The starting design is a 67-residue helical minibinder aimed at a bacterial SRPBCC domain-containing protein.

Target: MEKLKVTDKRLIKSIFVNREIEYVWHLWSTPEGLQRLLGIDSKIELRPFGAYELYFLPDAEKGLKGSEGCQVLSFIPNEMLSFTWNAPPNMETVRNHEYKTWVVLTFKKIDDKQTLVELIHLGWPEGKLWDEAYDYFDQSWGYVFDRMTKV

Starting binder: MSREERERLFREYVREMVRAIKRAIRRGNGEKAYLLLVLLRIAVKQYRRINGYYDEEEVERLLESFR

Here is the predicted structure of the unmutated complex.
Amino acid sequence: MEKLKVTDKRLIKSIFVNREIEYVWHLWSTPEGLQRLLGIDSKIELRPFGAYELYFLPDAEKGLKGSEGCQVLSFIPNEMLSFTWNAPPNMETVRNHEYKTWVVLTFKKIDDKQTLVELIHLGWPEGKLWDEAYDYFDQSWGYVFDRMTKV
Amino acid sequence: MSREERERLFREYVREMVRAIKRAIRRGNGEKAYLLLVLLRIAVKQYRRINGYYDEEEVERLLESFR
Repeated sequence: MEKLKVTDKRLIKSIFVNREIEYVWHLWSTPEGLQRLLGIDSKIELRPFGAYELYFLPDAEKGLKGSEGCQVLSFIPNEMLSFTWNAPPNMETVRNHEYKTWVVLTFKKIDDKQTLVELIHLGWPEGKLWDEAYDYFDQSWGYVFDRMTKV
Repeated sequence: MSREERERLFREYVREMVRAIKRAIRRGNGEKAYLLLVLLRIAVKQYRRINGYYDEEEVERLLESFR
């Protein structure tokens, strides 16, 4: 394994969602929730090292459909969900690297009808290809978070 | 990875994304179609910035259907 120099770089998104916290938790922690949020199928096994696989391209070859191989790291129902993350197939070097970045989602109840959601994507190594993936996710996570305002 | 291999993988990824978008449209899944269009646009914009060129005629035609 090449030695990676992992940085303190954090990709951060934050948004208020006009839904109760249990609903927002459901959006991220279940296949039905992700279908509602993103319109895609997924495999989610809510346990340490369970699957966290979103299938953006379900008809593509195995291993090229989305977040295959990504796993739940830890969670606290209605408070925190963490999982490893990969990159789109065109970023093959990052996608196929044995080292994975990871995401931490936090959920904070503001009141009975509003939840604060924060995403932190971290573990970013130094490197041009990792910077390209960071830039891609800075934009794509931004869209996903904007989408949550419409649930 | 060589520039040629990066370009080949990118073209294949674009092809798969376009196919998935068209299928989502045919099935009436506007949520998925729009998600994939946004993700494709981000990827194409980034590819151009880094590599300077990509044939986008099919992508541009597809995107016009949502304007």

The binder sits on the target through its first two helices. Helix 1 runs along target loops, with binder Y13 resting against target L57, P88, P89 and N90. Helix 2 presents L35, V38, L39 and I42 to a largely nonpolar surface that includes target F56, Y136 and Y143. Around the edges, binder R6, R23, E31 and R49 form salt bridges with target E132, D59, R147 and D135, respectively.

All structures here are computed, and every effect on binding reflects a prediction model's assessment of the interface, not a measurement. Mutations are always in the binder, and each design is compared with the parent sequence, the best one so far.

## Design 1

M1->Y/N29->W is predicted to be strongly deleterious. In the parent, M1 touches target E92, and the loop residue N29 hydrogen-bonds to the backbone of target G39. The variant cannot be placed reliably on the target. Tryptophan may be too bulky to replace that small polar contact, but either mutation could be responsible.

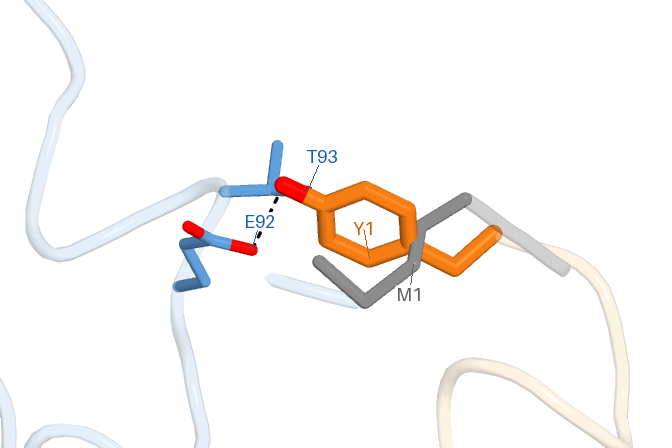
M1->Y near target E92 and T93, with the old side chain in gray, the new one in orange and target residues in blue. In every panel, a dashed line is a polar contact in that particular model; the text follows the consensus of the predictions, so the two can differ.

## Design 2

The pair E16->R/Y34->Q is predicted to be beneficial. On helix 1, E16 only grazes target L57 and A60, whereas arginine forms a salt bridge with target E61. On helix 2, glutamine gives up most of the tyrosine's contact with target Y143. Reversing the charge beside an acidic loop is a plausible source of the gain, though it is not tested alone. Both mutations enter the parent sequence.

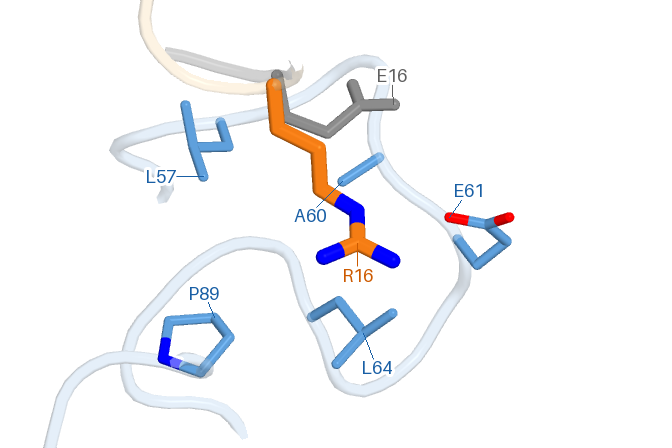
E16->R with target L57, A60 and E61.

## Design 3

A strongly deleterious effect is predicted for K32->E/L39->D. K32 lies against target G39 and I40, and L39 against target F56 and S140. No dependable binding arrangement emerges for the variant. Burying a carboxylate beside an aromatic ring is usually costly, so aspartate is a likely culprit, although the charge reversal at 32 may contribute.

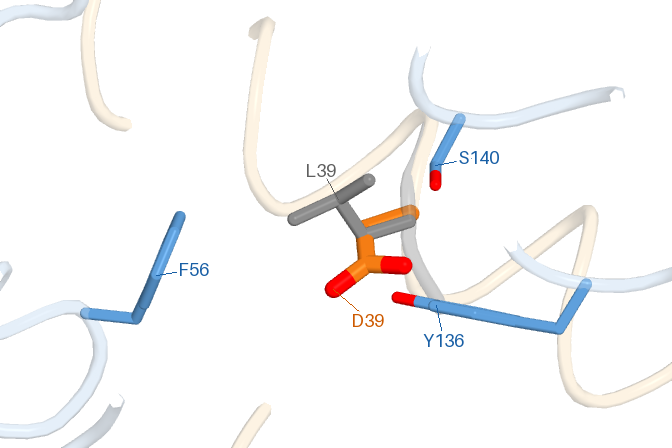
L39->D overlaid on the parent pose, with target F56, Y136 and S140.

## Design 4

R16->L/Q34->L is predicted to be neutral. L16 trades the salt bridge with target E61 for contact with target A60, while L34, like glutamine, only skims target Y143 and R147. The bridge therefore seems dispensable, and the earlier gain may owe something to simply removing glutamate. The parent keeps R16 and Q34.

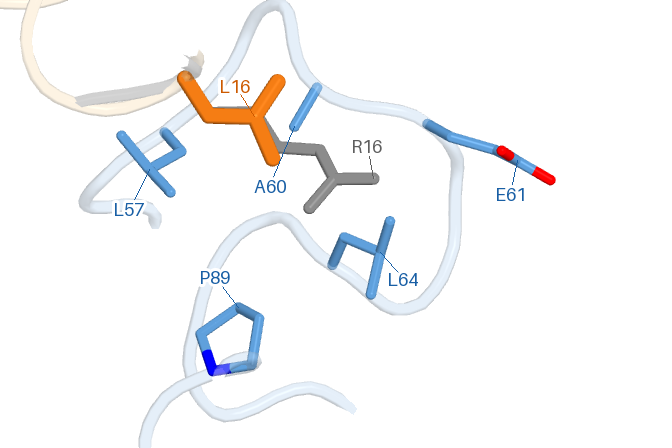
R16->L beside target L57, A60 and E61.

## Design 5

For L9->F/L36->F, the prediction is strongly deleterious. L9 on helix 1 contacts target E92, and L36 on helix 2 contacts target F56. With both enlarged, the binder's position becomes uncertain. Phenylalanine preserves hydrophobicity, but one or both sites may lack room for a rigid ring.

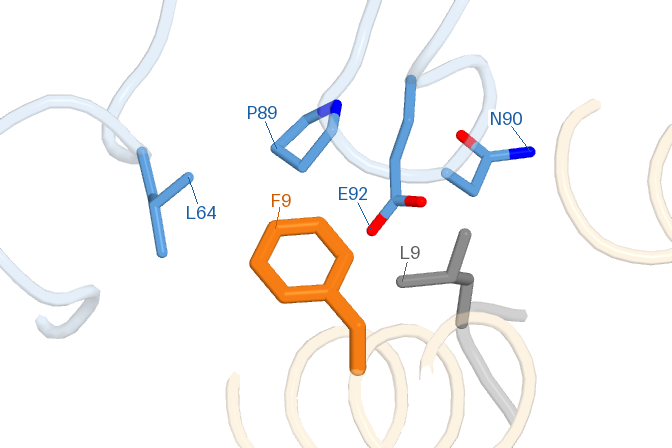
L9->F near target P89, N90 and E92.

## Design 6

Y13->N/R16->F is predicted to be highly deleterious. The binder shifts: Y13's contacts with target L57 and P88 to N90 disappear, as does R16's salt bridge, and both new residues meet target P48 instead. Binder N29 also loses its hydrogen bond. Aromatic rings stack well against prolines, so removing the tyrosine may release an anchor that holds helix 1 in place.

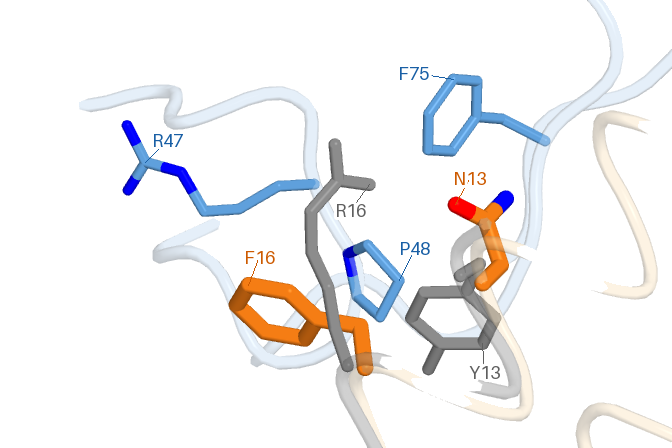
Y13->N/R16->F with target R47, P48 and F75, the parent binder being overlaid on the variant's pose.

## Design 7

The combination M17->L/L36->Y is predicted to be strongly deleterious. L17 keeps methionine's contact with target L57. Y36 replaces leucine's nonpolar contact with target F56 by a hydrogen bond to its backbone, and also touches target L57. Meanwhile binder N29, E31 and K32 lose interactions with target G39, R147 and I40. The larger ring may lever the start of helix 2 away, costing more than the new bond returns.

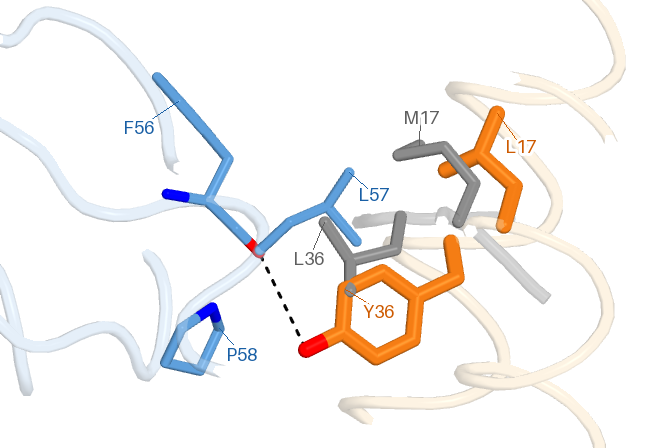
M17->L/L36->Y against target F56, L57 and P58.

## Design 8

A neutral outcome is predicted for L9->A/I50->L. A9 still touches target E92, and leucine at the end of helix 2 meets target E132 just as isoleucine does. A close approach between binder E5 and target E92, both negative, disappears without evident benefit. Position 9 apparently does not need a large side chain. The parent is unchanged.

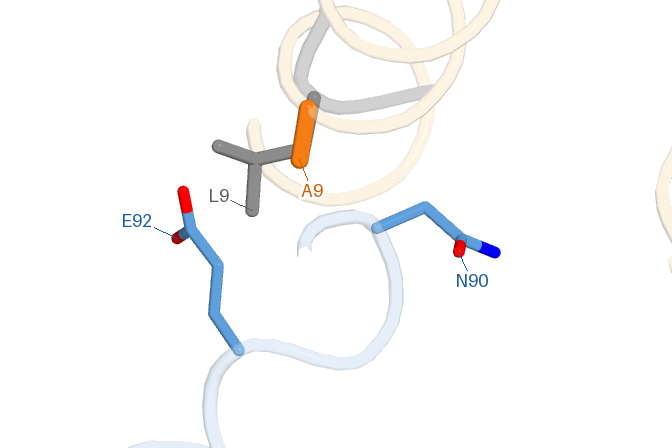
L9->A near target N90 and E92.

## Design 9

Together, R16->E/R23->V/N29->R/L35->M are predicted to be severely deleterious. They remove the side chains that pair with target E61 and D59 and that hydrogen-bond to target G39, and alter the leucine nestled among target L38, F56 and Y143. The resulting complex is too uncertain to interpret. Poorer charge matching with the acidic loop is one possible cause among several.

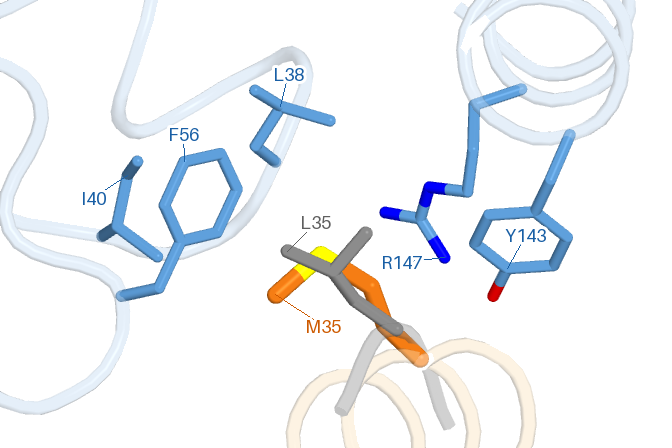
L35->M among target L38, I40, F56 and Y143.

## Design 10

E31->P/A43->L is predicted to be beneficial. P31 replaces a backbone hydrogen bond to target R147 with side-chain contact, and L43 rests against target Y136, which alanine scarcely reaches. Binder K32 gains a backbone-to-backbone hydrogen bond with target L38, while L36 leaves target F56 and E5 moves away from target E92.

Proline is often well tolerated in the first turn of a helix and may steady this one, while leucine probably fills spare space. Their contributions cannot be separated, and both are carried forward.

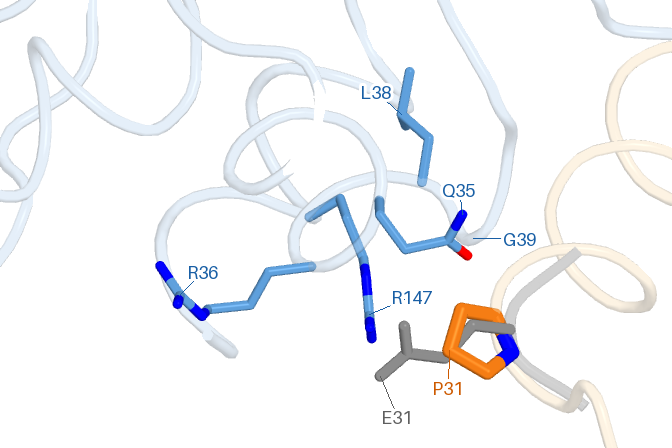
E31->P with target L38, G39 and R147.

## Design 11

R23->A/V38->F/L43->Y/K45->L is predicted to be strongly deleterious. A23 loses the salt bridge with target D59, and L45 loses lysine's faint contact with target Q139. F38 extends from target Y143 to Q139, and Y43 turns from target Y136 to N90. Although helix 2 gains some contacts, R6, L9 and F10 on helix 1 lose theirs, suggesting that the added bulk keeps the two helices from seating together.

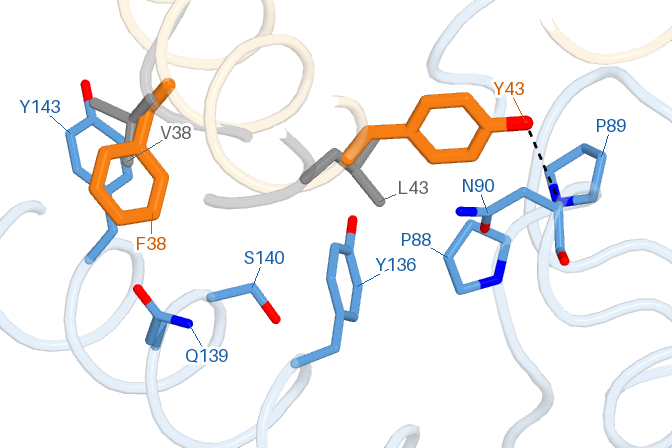
V38->F/L43->Y with target N90, Y136, Q139 and Y143.

## Design 12

The predicted effect of A20->I/I42->S is highly deleterious. A20 lies just within reach of target L57, while I42 sits against target Y136, Q139 and S140. No convincing complex is obtained. Serine would leave much of that surface uncovered, and isoleucine at 20 could crowd the target loop.

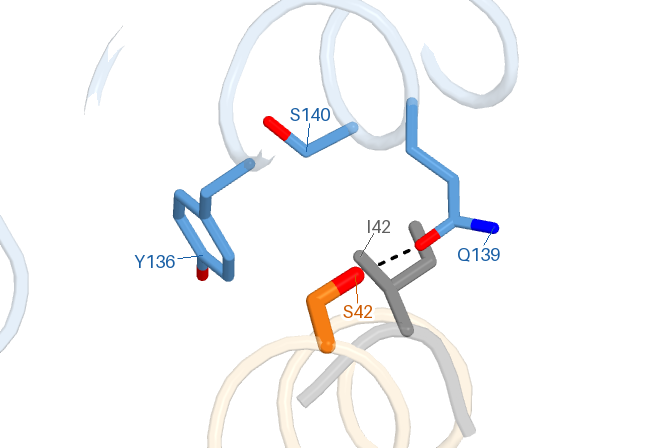
I42->S beside target Y136, Q139 and S140.

## Design 13

Y13->V/I42->F is predicted to be strongly deleterious. Valine retains target P89 and N90 but no longer reaches L57 or P88. F42 keeps isoleucine's partners and adds target Y143. Contacts elsewhere rearrange, with binder R6 losing its salt bridge and K32 its backbone hydrogen bond. Extra contact at 42 evidently does not rescue the pair, and the result again fits an anchoring role for Y13.

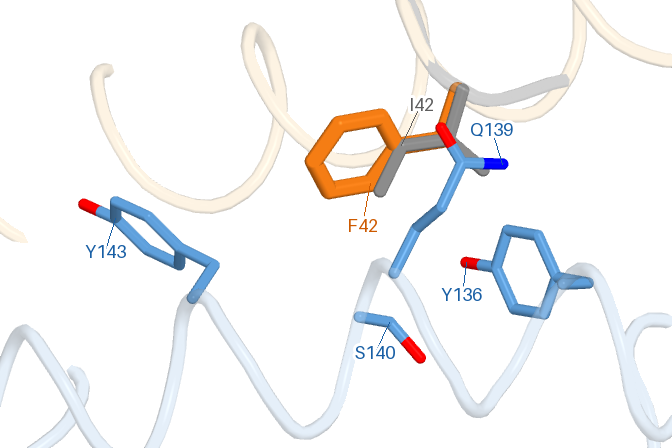
I42->F with target Y136, Q139, S140 and Y143.

## Design 14

With Y13->W/L36->A/I42->V/L43->F, the change is predicted to be severely deleterious, and the binder finds no well-defined position. The mutations enlarge the ring against the target's P88 to N90 loop, trim the residues touching target L57 and S140, and put a ring beside target Y136. All remain hydrophobic, so shape is the likelier problem, though no single site can be blamed.

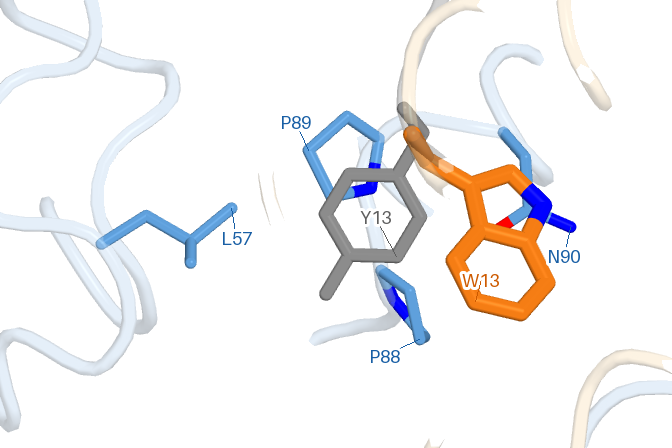
Y13->W overlaid on the parent pose, with target L57, P88, P89 and N90.

## Design 15

L9->E/V38->I is predicted to be deleterious. I38 touches target Y143 as valine does, but E9 puts a negative charge close to target E92, where leucine makes an uncharged contact. Since the design with alanine here is neutral, repulsion is a better explanation than loss of the leucine itself.

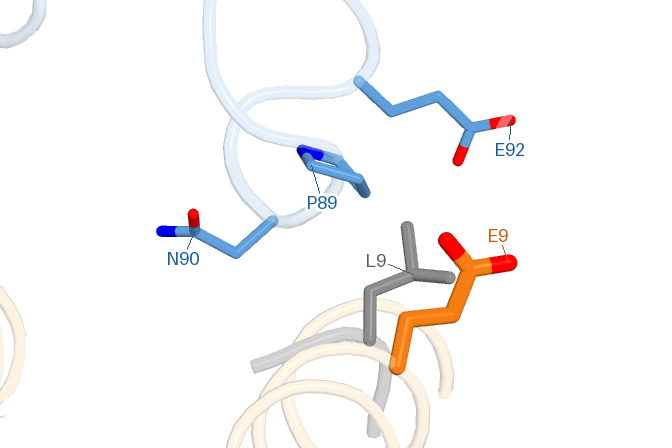
L9->E near target P89, N90 and E92.

## Design 16

A strongly deleterious result is predicted for L9->M/R23->E/L36->V/R49->V. M9 preserves the contact with target E92, but V36 only brushes target F56 and L57, having lost leucine's firmer contact with L57. E23 and V49 forfeit the salt bridges to target D59 and D135. Those losses probably matter most, and a new contact between binder K32 and target P58 does not make up for them.

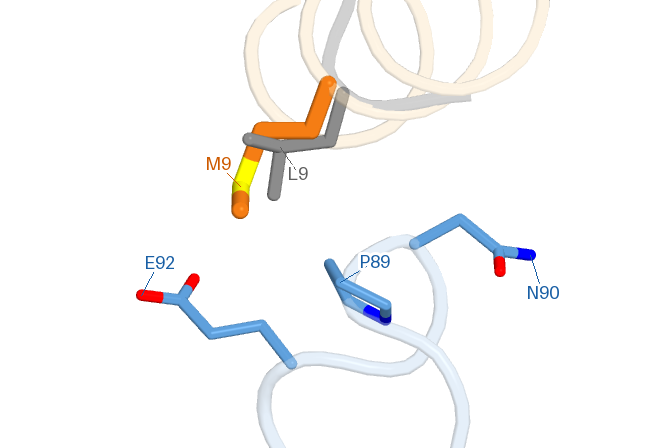
L9->M beside target P89, N90 and E92.

## Design 17

R6->F/R16->E is predicted to be highly deleterious. F6 gives up the salt bridge with target E132 and hardly reaches target N90. Binder Q46 loses its hydrogen bond to target D135, while L36 regains target F56. In this parent R16 only grazes the target around L57 and A60, as does E16, so direct contacts say little about that mutation. Making helix 1 more negative against an acidic surface may be the common cost.

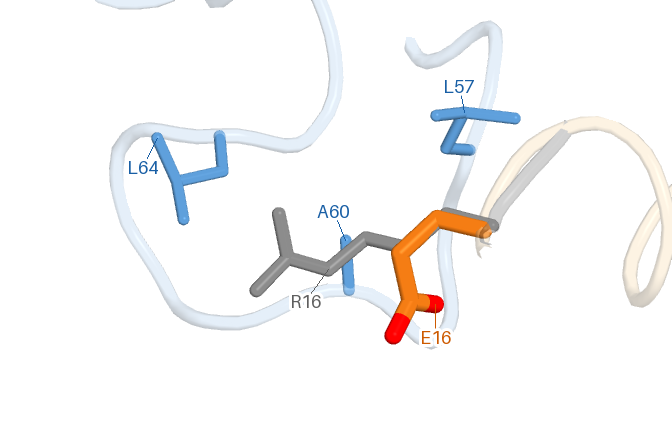
R16->E near target L57, A60 and L64.

## Design 18

For R16->Y/P31->G/L35->W/L43->F, a strongly deleterious effect is predicted. The parent has light contact at 16, P31 against target R147, L35 among target L38, F56 and Y143, and L43 against target Y136. The variant's placement is unreliable. Tryptophan may overfill the space at 35 and glycine may loosen the start of helix 2, but the other two rings could also interfere.

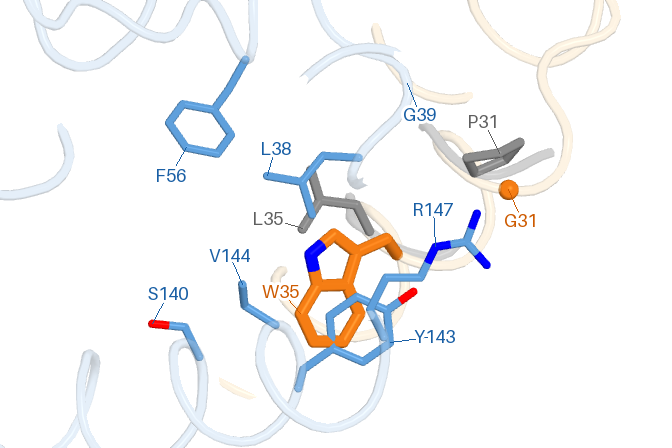
P31->G/L35->W overlaid on the parent pose, with target L38, F56, Y143 and R147.

## Design 19

F10->L/I50->K/E60->L/S65->A is predicted to be beneficial. L10 keeps the contact with target N90 using a smaller side chain, and K50 turns a nonpolar contact with target E132 into a salt bridge. Positions 60 and 65, on helix 3, have no consistent target contact before or after, so any effect is presumably indirect. The new charge pair is the most visible explanation, though it is not isolated. All four mutations are kept.

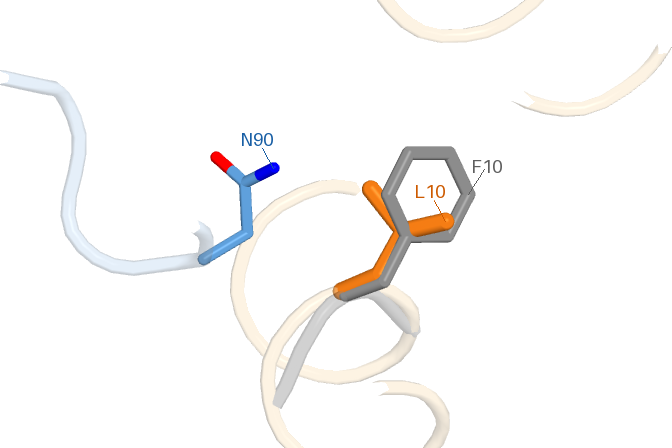
F10->L beside target N90.

## What the target asks of a binder

The best design overall is design 19, whose interface is confidently modelled and predicted to be much better than that of the starting design. It carries F10->L/E16->R/E31->P/Y34->Q/A43->L/I50->K/E60->L/S65->A.

Final binder: MSREERERLLREYVRRMVRAIKRAIRRGNGPKAQLLLVLLRILVKQYRRKNGYYDEEEVLRLLEAFR

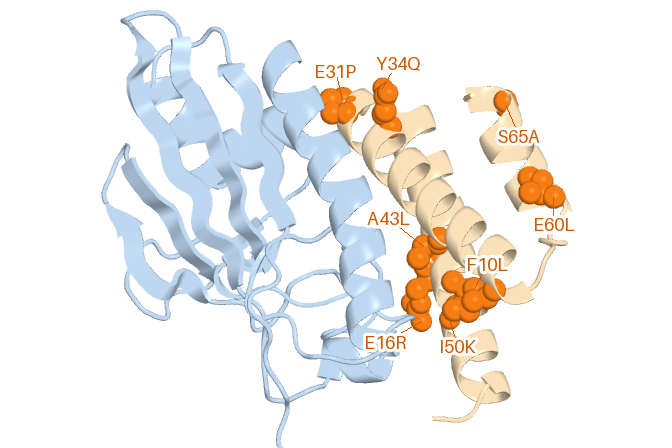
The whole final complex, with the target in pale blue, the binder in pale orange and side chains that differ from the start as orange spheres.

The predictions favor a core of modestly sized aliphatic side chains on helix 2. Binder L35, V38, L39, I42 and L43 cover target L38, F56, Y136, S140 and Y143, and P31 meets target L38 and R147. N29 and the backbone of K32 secure this end through hydrogen bonds to the target backbone. On helix 1, they favor tyrosine at 13, spanning target L57 and P88 to N90, supported by L10 and M17.

Around that core, they favor positive charge facing the target's acidic residues: binder R16 with target E61, R23 with D59, R49 with D135 and K50 with E132. Binder K45 and Q46 add hydrogen bonds to target Q139 and D135. Position 16 also appears to tolerate leucine, and position 9 alanine.

The predictions argue against acidic residues at binder positions 9, 16 and 23, small polar or charged residues at 39 and 42, replacing Y13, and adding aromatic bulk along the contact face of helix 2. Because every design changes several residues at once, these preferences are inferences from combinations, and all remain to be tested by experiment.